Engineer: How does a helical minibinder hold on to a surface that mixes acidic side chains, arginines and exposed backbone? A charge that suits one residue may repel its neighbour. That is the problem at this site on arsenate reductase from Actinomycetes.

The target: MEIWINPACSKCRGAISLLDAEGAQYTVRRYLEDVPTEDEIQDVLERLGLEPWDITRTQEAVAKELDLKSWARDAGSRGRWIKALAEHPKLIQRPIITADDGTAVVARTEEAVRDALTRM

The starting binder: SEVEREIAEIREIFRALLELLEWLKKNAPRHERIVDEFRDKFRLSVRRFKEILAGRGEGGEEEKARELRELKRELREFLARVIALVALVA

A model of the two together, with the target as the first chain:
């Protein structure tokens, strides 16, 4: 089990607290410091069953600077979105938990964290 | 329950698919297009799985079990295709 976190995010701290309370073993990735590659982002999206725009924080200043609202959301644009997430990791929604069964969840609720725990 | 059993079996198929697709990504550069298609199909399969699990209301547990059985059948066919490509490359 791996978790992508920003320590400043309350949802990340909440997810960690629940994992610790349940005695889960996990590794931590501080994705703003250890920035994921485009390949790693694509791998995570496959495990999530999502598209890159589904995990993009459009409220970020950089999302407005890039005018992400105007970008196409189709297969032809997928690479452009993934590149943007790799170049601007603040855009990545967090936390993300990759479970031991190889699937992943965006773990912003207690229910999502517990779902990841059942996948160990 | 039947739903829990189907979920566990689907998760095992997902694990197998991920292992083989990661192998193909590293070892089949000449088949990049078909491997990319398989990876996209895997992602859509995970999405469908989560949609079935999130489904509620009318059909209840029997409908969920039926949808999971259908997904499992499709995933077994997909796994067979991935295995065939691995055998071709290996």
């Amino acid at each position: 089990m791996e978790i992508w976190i920003n320590p400043a995010c309350s949802k990340c701290r909440g997810a960690i607290s629940l994992l610790d309370a349940e005695g889960a073993q996990y590794t931590v990735r501080r994705y703003l410091e250890d920035v994921p590659t485009e390949d790693e982002i694509q791998d995570v999206l496959e495990r999530l069953g999502l598209e890159p725009w589904d995990i993009t924080r459009t409220q970020e200043a950089v999302a407005k600077e890039l005018d992400l609202k105007s970008w196409a959301r189709d297969a032809g644009s997928r690479g452009r979105w993934i590149k943007a997430l790799a170049e601007h990791p603040k855009l990545i929604q967090r936390p993300i938990i990759t479970a031991d069964d190889g699937t992943a969840v965006v773990a912003r609720t207690e229910e999502a964290v517990r779902d990841a725990l059942t996948r160990m | 329950s039947e739903v829990e059993r189907e979920i566990a079996e689907i998760r095992e198929i997902f694990r197998a698919l991920l292992e083989l697709l990661e192998w193909l990504k590293k070892n089949a550069p000449r088949h990049e297009r078909i491997v990319d298609e398989f990876r996209d199909k895997f992602r859509l399969s995970v999405r469908r799985f989560k949609e079935i699990l999130a489904g509620r209301g009318e059909g209840g547990e029997e409908e969920k079990a039926r949808e999971l059985r259908e997904l499992k059948r499709e995933l077994r066919e997909f796994l067979a295709r991935v295995i065939a490509l691995v055998a071709l490359v290996a």

Analyst: Every structure and outcome here is a model's prediction, with no experiment behind it.

Engineer: Take R15K/R47M. Binder Arg15, on helix 1, rests against target Asp101, and binder Arg47, on helix 2, against target Gly49. What happens?

Analyst: The design is predicted to bind worse than the start. It has no reliable placement on the target, so the contacts cannot say which mutation is responsible.

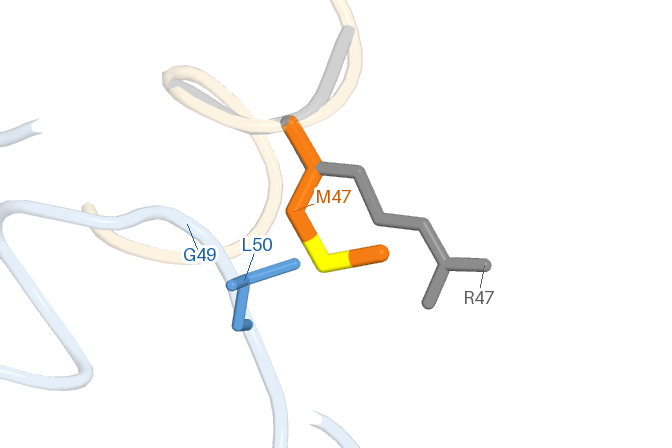
R47M near target Gly49 and Leu50, overlaid on the earlier pose, with the old side chain gray, the new one orange and target residues blue. Here and below, any dashes link polar atoms that lie close in one sampled model; the discussion ignores those that don't recur across predictions.

Engineer: What about F14V/K50E? Binder Phe14 touches target Thr103, while binder Lys50 hydrogen-bonds to the backbone of target Leu48 and Ala104, near Arg119.

Analyst: The pair is predicted to weaken binding, and the pose is uncertain. Valine offers less packing surface and glutamate cannot donate those hydrogen bonds; either could matter.

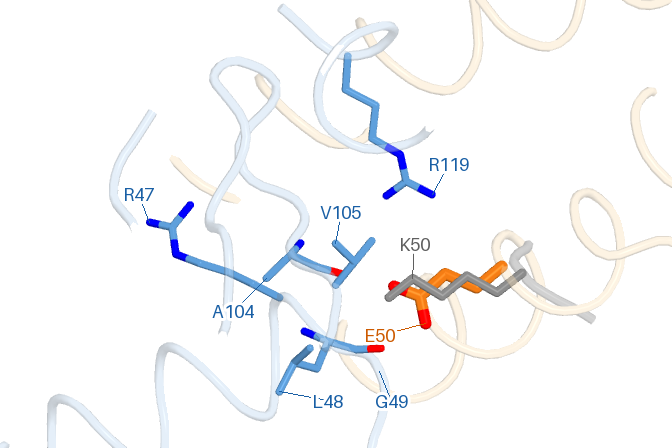
K50E overlaid on the earlier pose, with target Leu48, Ala104 and Arg119.

Engineer: R11Q/K50V changes that lysine along with binder Arg11, which forms a salt bridge with target Asp101, bonds to the Thr118 backbone and lies against Arg119.

Analyst: This is predicted to bind worse, with no clear pose. Valine's side chain cannot hydrogen-bond, which may contribute, but the mutations cannot be judged separately.

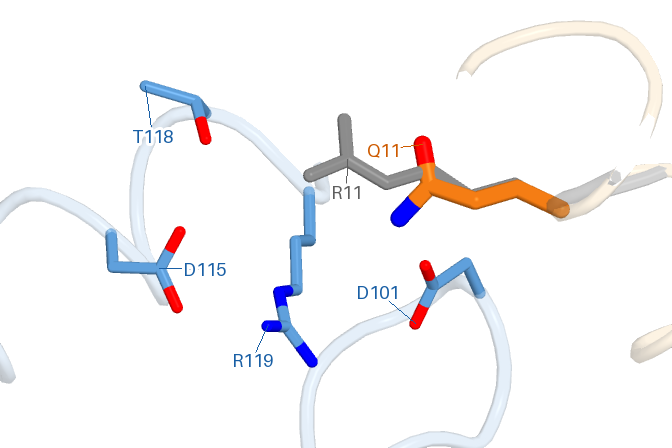
R11Q overlaid on the earlier pose, with target Asp101, Thr118 and Arg119.

Engineer: And R11E/R43P? Binder Arg43 lies across target Leu45, Glu46 and Gly49 and pairs with Glu51, close to Arg78.

Analyst: These mutations are predicted to weaken binding. The new contacts are unknown, but proline probably disturbs helix 2, and glutamate may repel target Asp101.

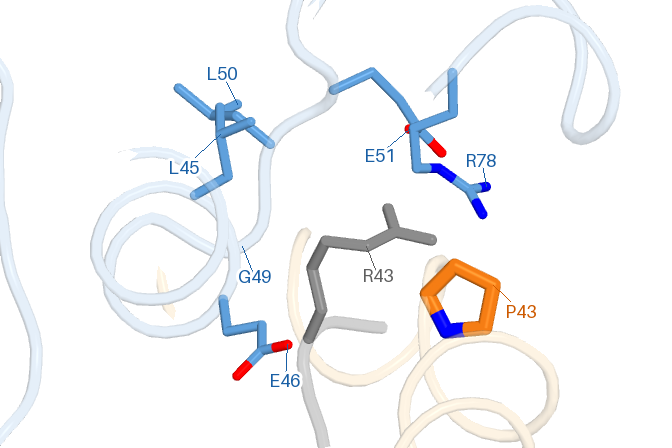
R43P overlaid on the earlier pose, with target Glu46, Glu51 and Arg78.

Engineer: Suppose the same arginines, partners of target Asp101 and Glu51, change as R11Y/R43K.

Analyst: That design is predicted to bind worse and finds no dependable pose. Tyrosine lacks the charge and lysine has less reach, though neither explanation is isolated.

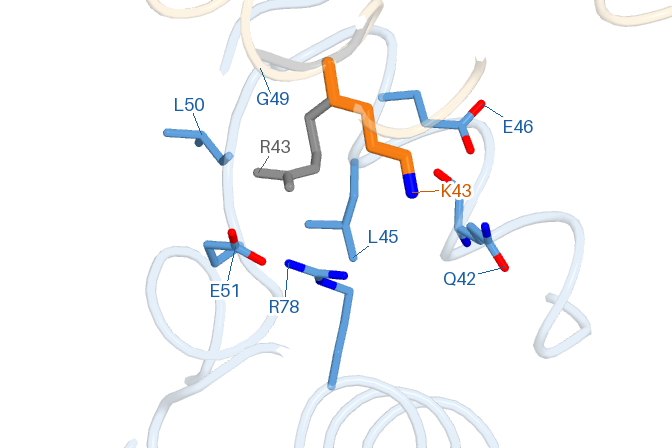
R43K overlaid on the earlier pose, with target Glu46, Gly49 and Glu51.

Engineer: How does R39Y/R47K fare? Binder Arg39 forms salt bridges with target Asp43 and Glu46, and binder Arg47 covers target Gly49.

Analyst: It is predicted to bind worse, so the start remains the running best. The geometry is unresolved, but removing a positive charge beside those acids plausibly costs something.

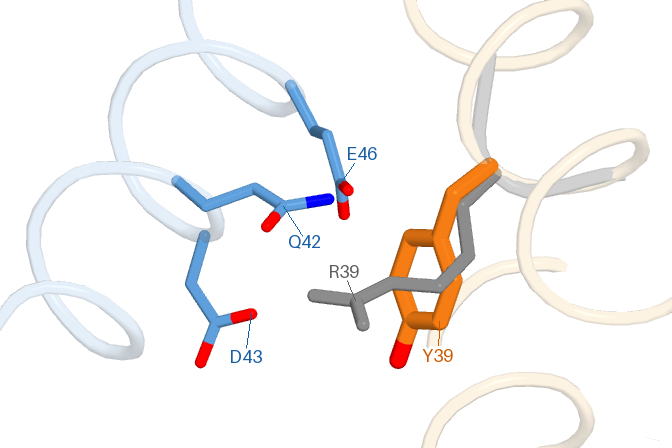
R39Y overlaid on the earlier pose, with target Gln42, Asp43 and Glu46.

Engineer: What about E12Q/E22K? Binder Glu12 has no lasting target contact, and binder Glu22 pairs with target Arg47.

Analyst: This is predicted to bind better and becomes the running best. Binder Gln12 still has no regular partner, Lys22 sits near the like charge of target Arg47, and binder Lys25 and Arg39 lose their salt bridges to target Asp43. Those contacts do not explain the gain. A more positive binder might suit this generally acidic site.

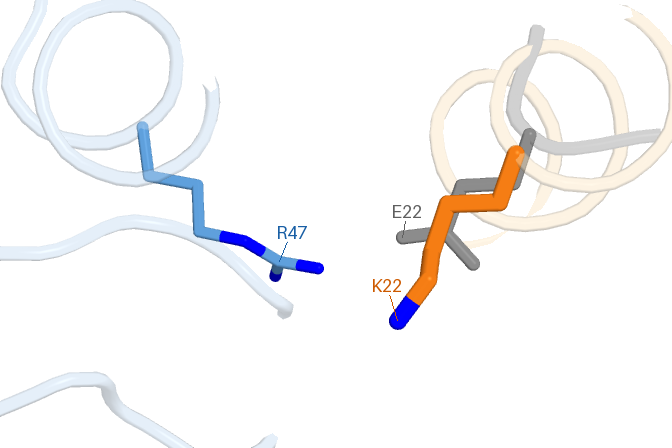
E22K beside target Arg47.

Engineer: On that background, consider L18V/R47Y. Binder Leu18 nestles against target Arg47 and Gly102, and binder Arg47 now also hydrogen-bonds to the backbone of target Gly49.

Analyst: The design is predicted to bind far worse. No trustworthy pose emerges; valine may be too short, or tyrosine unable to reproduce the backbone bond.

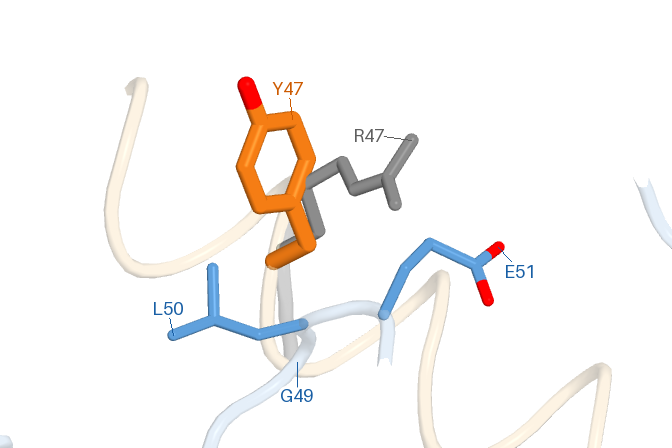
R47Y overlaid on the earlier pose, with target Gly49, Leu50 and Glu51.

Engineer: And K25M/V46L? Binder Lys25 only grazes target Asp39, while binder Val46 sits against target Gly49 and Thr103.

Analyst: Together they are predicted to weaken binding greatly, leaving the placement uncertain. Glycine lets a helix approach closely, so the larger leucine may not fit, although the lost charge could also matter.

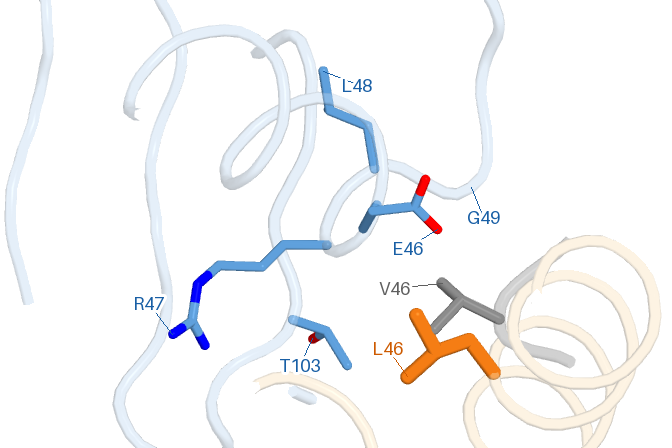
V46L with target Leu48, Gly49 and Thr103.

Engineer: R15K/K22P alters the binder's contact with target Asp101 and its lysine near target Arg47. What follows?

Analyst: It is predicted to bind worse. Binder Lys15 keeps the contact, Pro22 makes no steady one, and Arg11 loses its bond to target Thr118. Binder Lys50 also comes near the positive target Arg119. Proline may be distorting helix 1.

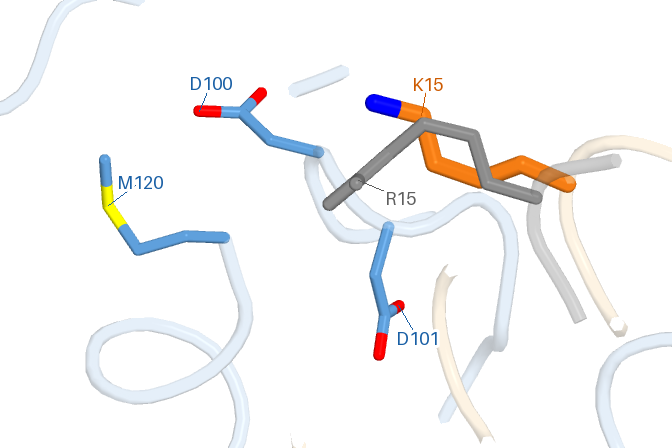
R15K with target Asp100, Asp101 and Met120.

Engineer: K22L/R47D replaces that same lysine and the binder arginine bonded to target Gly49.

Analyst: This design is predicted to bind far worse, without a settled pose. Aspartate cannot donate a hydrogen bond to the backbone, and both mutations make the binder less positive, which may suit this site poorly.

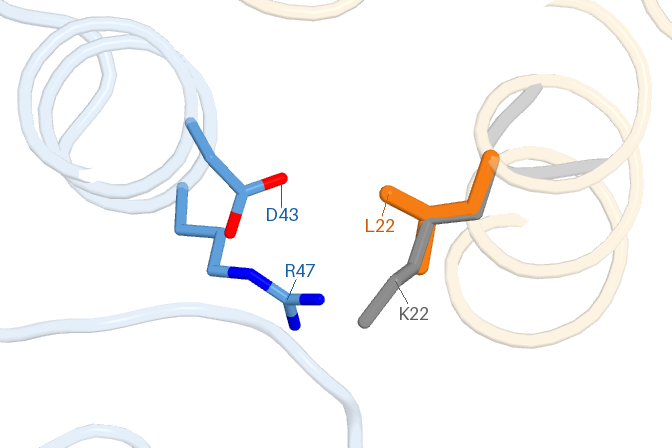
K22L overlaid on the earlier pose, with target Asp43 and Arg47.

Engineer: What of L18F/R43V? The binder's leucine touches target Arg47 and Gly102, and its arginine reaches target Glu51.

Analyst: The pair is predicted to weaken binding. The new contacts are unclear, but valine cannot keep the salt bridge, a plausible cost whatever phenylalanine does.

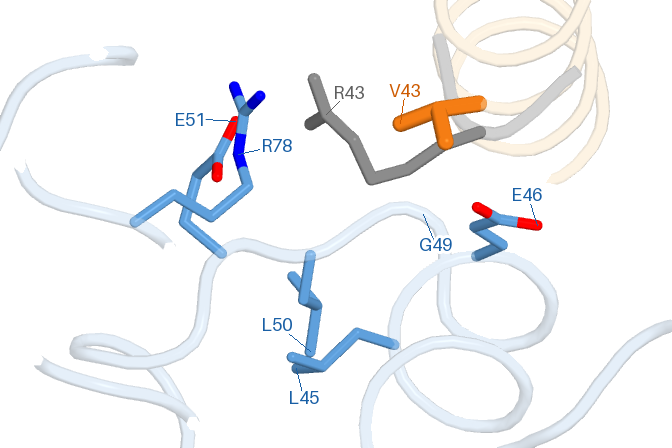
R43V with target Glu46, Glu51 and Arg78.

Engineer: And R11A/R43E, at the binder's salt bridges to target Asp101 and Glu51?

Analyst: That is predicted to bind far worse, with no credible placement. Neither replacement can pair with those acids, and glutamate may repel target Glu46 and Glu51 despite the nearby Arg78.

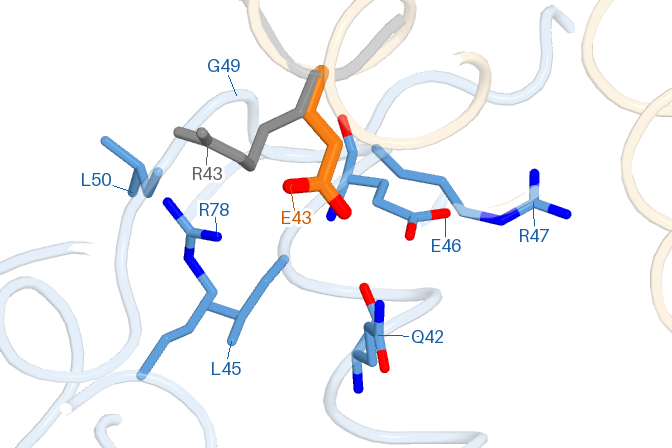
R43E overlaid on the earlier pose, with target Glu46, Gly49 and Arg78.

Engineer: Consider R39K/K50T. Binder Arg39 pairs with target Glu46, and binder Lys50 bonds to the backbone of target Leu48 and Ala104.

Analyst: The design is predicted to bind worse. Binder Lys39 preserves the salt bridge, but Thr50 has no consistent contact. Threonine is probably too short to reach that backbone.

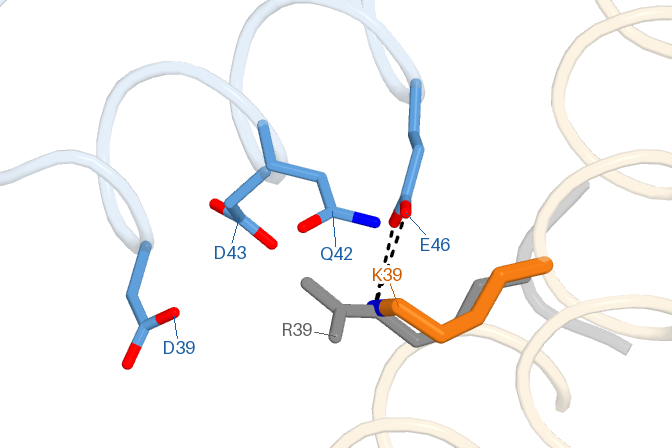
R39K with target Gln42, Asp43 and Glu46.

Engineer: How about R11Q/K50N? It changes the same lysine, plus the binder arginine touching target Asp101, Thr118 and Arg119.

Analyst: It is predicted to bind far better and becomes the running best. Binder Gln11 hydrogen-bonds to target Asp101, and binder Asn50 to target Arg119 and the Leu48 backbone. Binder Arg15 gains a bond to the backbone of target Met120. Neutral amides seem to keep polar contacts without crowding positive charge around Arg119. R11Q also appeared in the losing design with K50V, suggesting that position 50 matters, though the backgrounds differ.

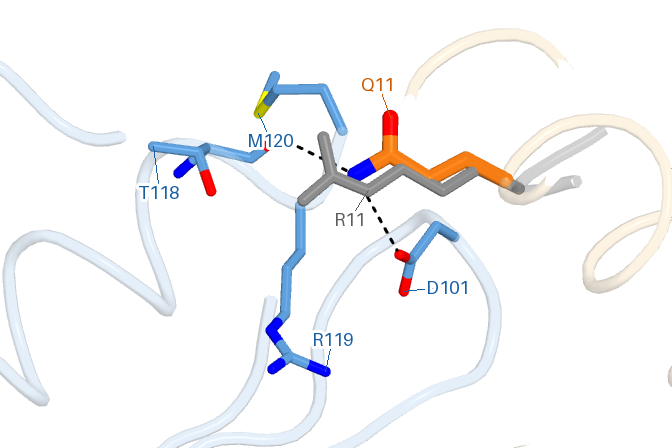
R11Q with target Asp101, Thr118, Arg119 and Met120.

Engineer: From there, what does R39K/F42K do? Both binder residues lean on target Glu46, and Arg39 forms a salt bridge with it.

Analyst: It is predicted to weaken binding. Binder Lys39 touches Glu46 without the bridge, and Lys42 bonds instead to the backbone of target Gly102. Binder Arg15 switches its backbone bond from target Met120 to Asp100. The looser hold around Glu46 is a likely cause.

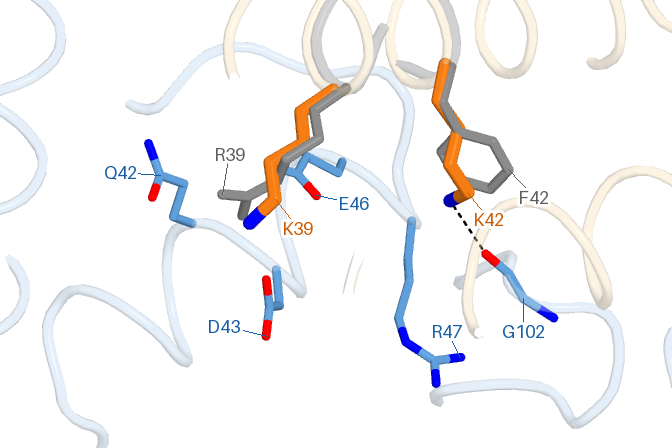
R39K/F42K with target Glu46, Arg47 and Gly102.

Engineer: And R15A/D40E? Binder Arg15 contacts target Asp101 and Met120, while binder Asp40 pairs with target Arg78.

Analyst: This design is predicted to bind better and is carried forward as the running best. Binder Ala15 rests on target Asp101, their backbones hydrogen-bonded, and binder Glu40 keeps the salt bridge. Binder Lys25 regains its bridge to target Asp43, and binder Phe42 adds contact with target Arg47. A small side chain may let the target loop come closer, but the longer acid could contribute too.

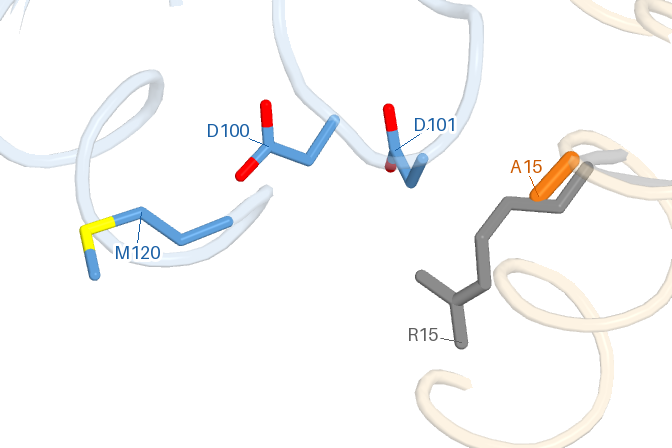
R15A with target Asp100, Asp101 and Met120.

Engineer: What about A8R/Q11R? Binder Ala8 has no stable contact, and Gln11 bonds to target Asp101 and the Thr118 backbone.

Analyst: The pair is predicted to weaken binding greatly. Binder Arg8 finds no steady partner. Binder Arg11 forms salt bridges with target Asp101 and Asp115 but presses against Arg119. Binder Ala15 loses its hold on target Asp101, and binder Arg39 loses a bridge to target Asp43. Repulsion and the disturbed loop contact may outweigh the new salt bridges.

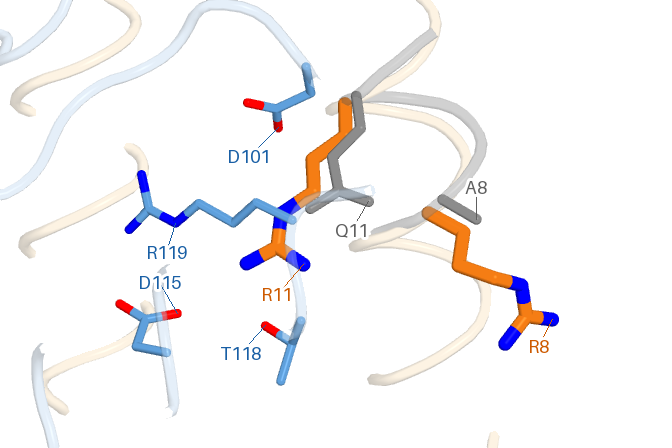
A8R/Q11R with target Asp101, Asp115 and Arg119.

Engineer: And L18Y/N50K? Binder Leu18 touches target Arg47 and Gly102, and binder Asn50 bonds to target Leu48 and Arg119.

Analyst: It is predicted to bind about as well, so the running best stays. Binder Tyr18 keeps the packing and adds hydrogen bonds to target Asp43 and Arg47. Binder Lys50 bonds to the backbone of target Leu48 and Ala104, while binder Gln11 loses its hydrogen bonds. Gains and losses may cancel.

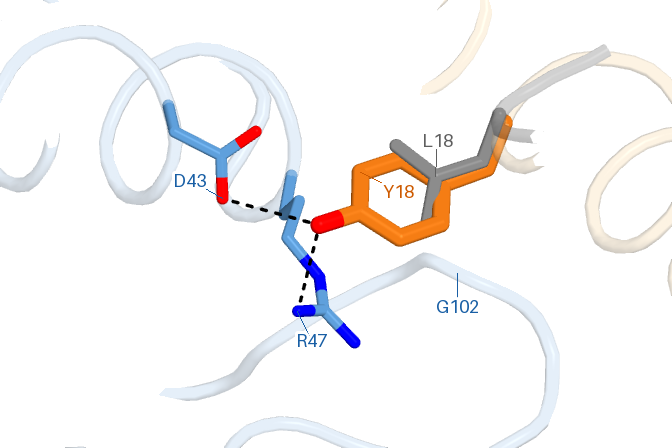
L18Y with target Asp43, Arg47 and Gly102.

Engineer: Which design comes out best overall?

Analyst: The one carrying R11Q/E12Q/R15A/E22K/D40E/K50N. It is predicted to bind far better than the start, with a confidently modelled interface.

Its sequence: SEVEREIAEIQQIFAALLELLKWLKKNAPRHERIVDEFREKFRLSVRRFNEILAGRGEGGEEEKARELRELKRELREFLARVIALVALVA

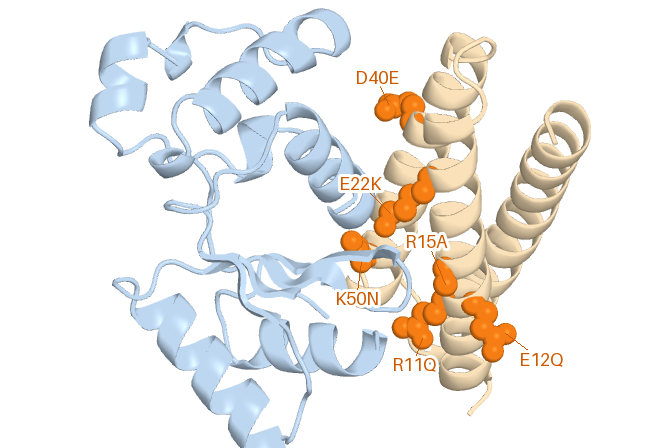
The final complex, with the target pale blue, the binder pale orange and side chains that differ from the start as orange spheres.

Engineer: So what does this target want from a binder?

Analyst: The mutations come in pairs, so individual preferences are inferences. The predictions favor neutral amides at binder positions 11 and 50, hydrogen-bonding around target Asp101, Leu48 and Arg119. They favor a nonpolar centre, with binder Phe14, Leu18, Phe42 and a compact Val46 against target Glu46, Arg47, Gly49, Gly102 and Thr103, plus a small residue at binder position 15. Tyrosine appears tolerable at position 18.

Around that centre, they favor binder Lys25, Arg39 and Arg43 facing target Asp43, Glu46 and Glu51, an acid at binder position 40 for target Arg78, and binder Arg47 on the backbone of target Gly49. They disfavor proline in the helices, acids at binder positions 43 and 47, valine or threonine at 50, and arginine crowding target Arg119, even when it brings extra salt bridges.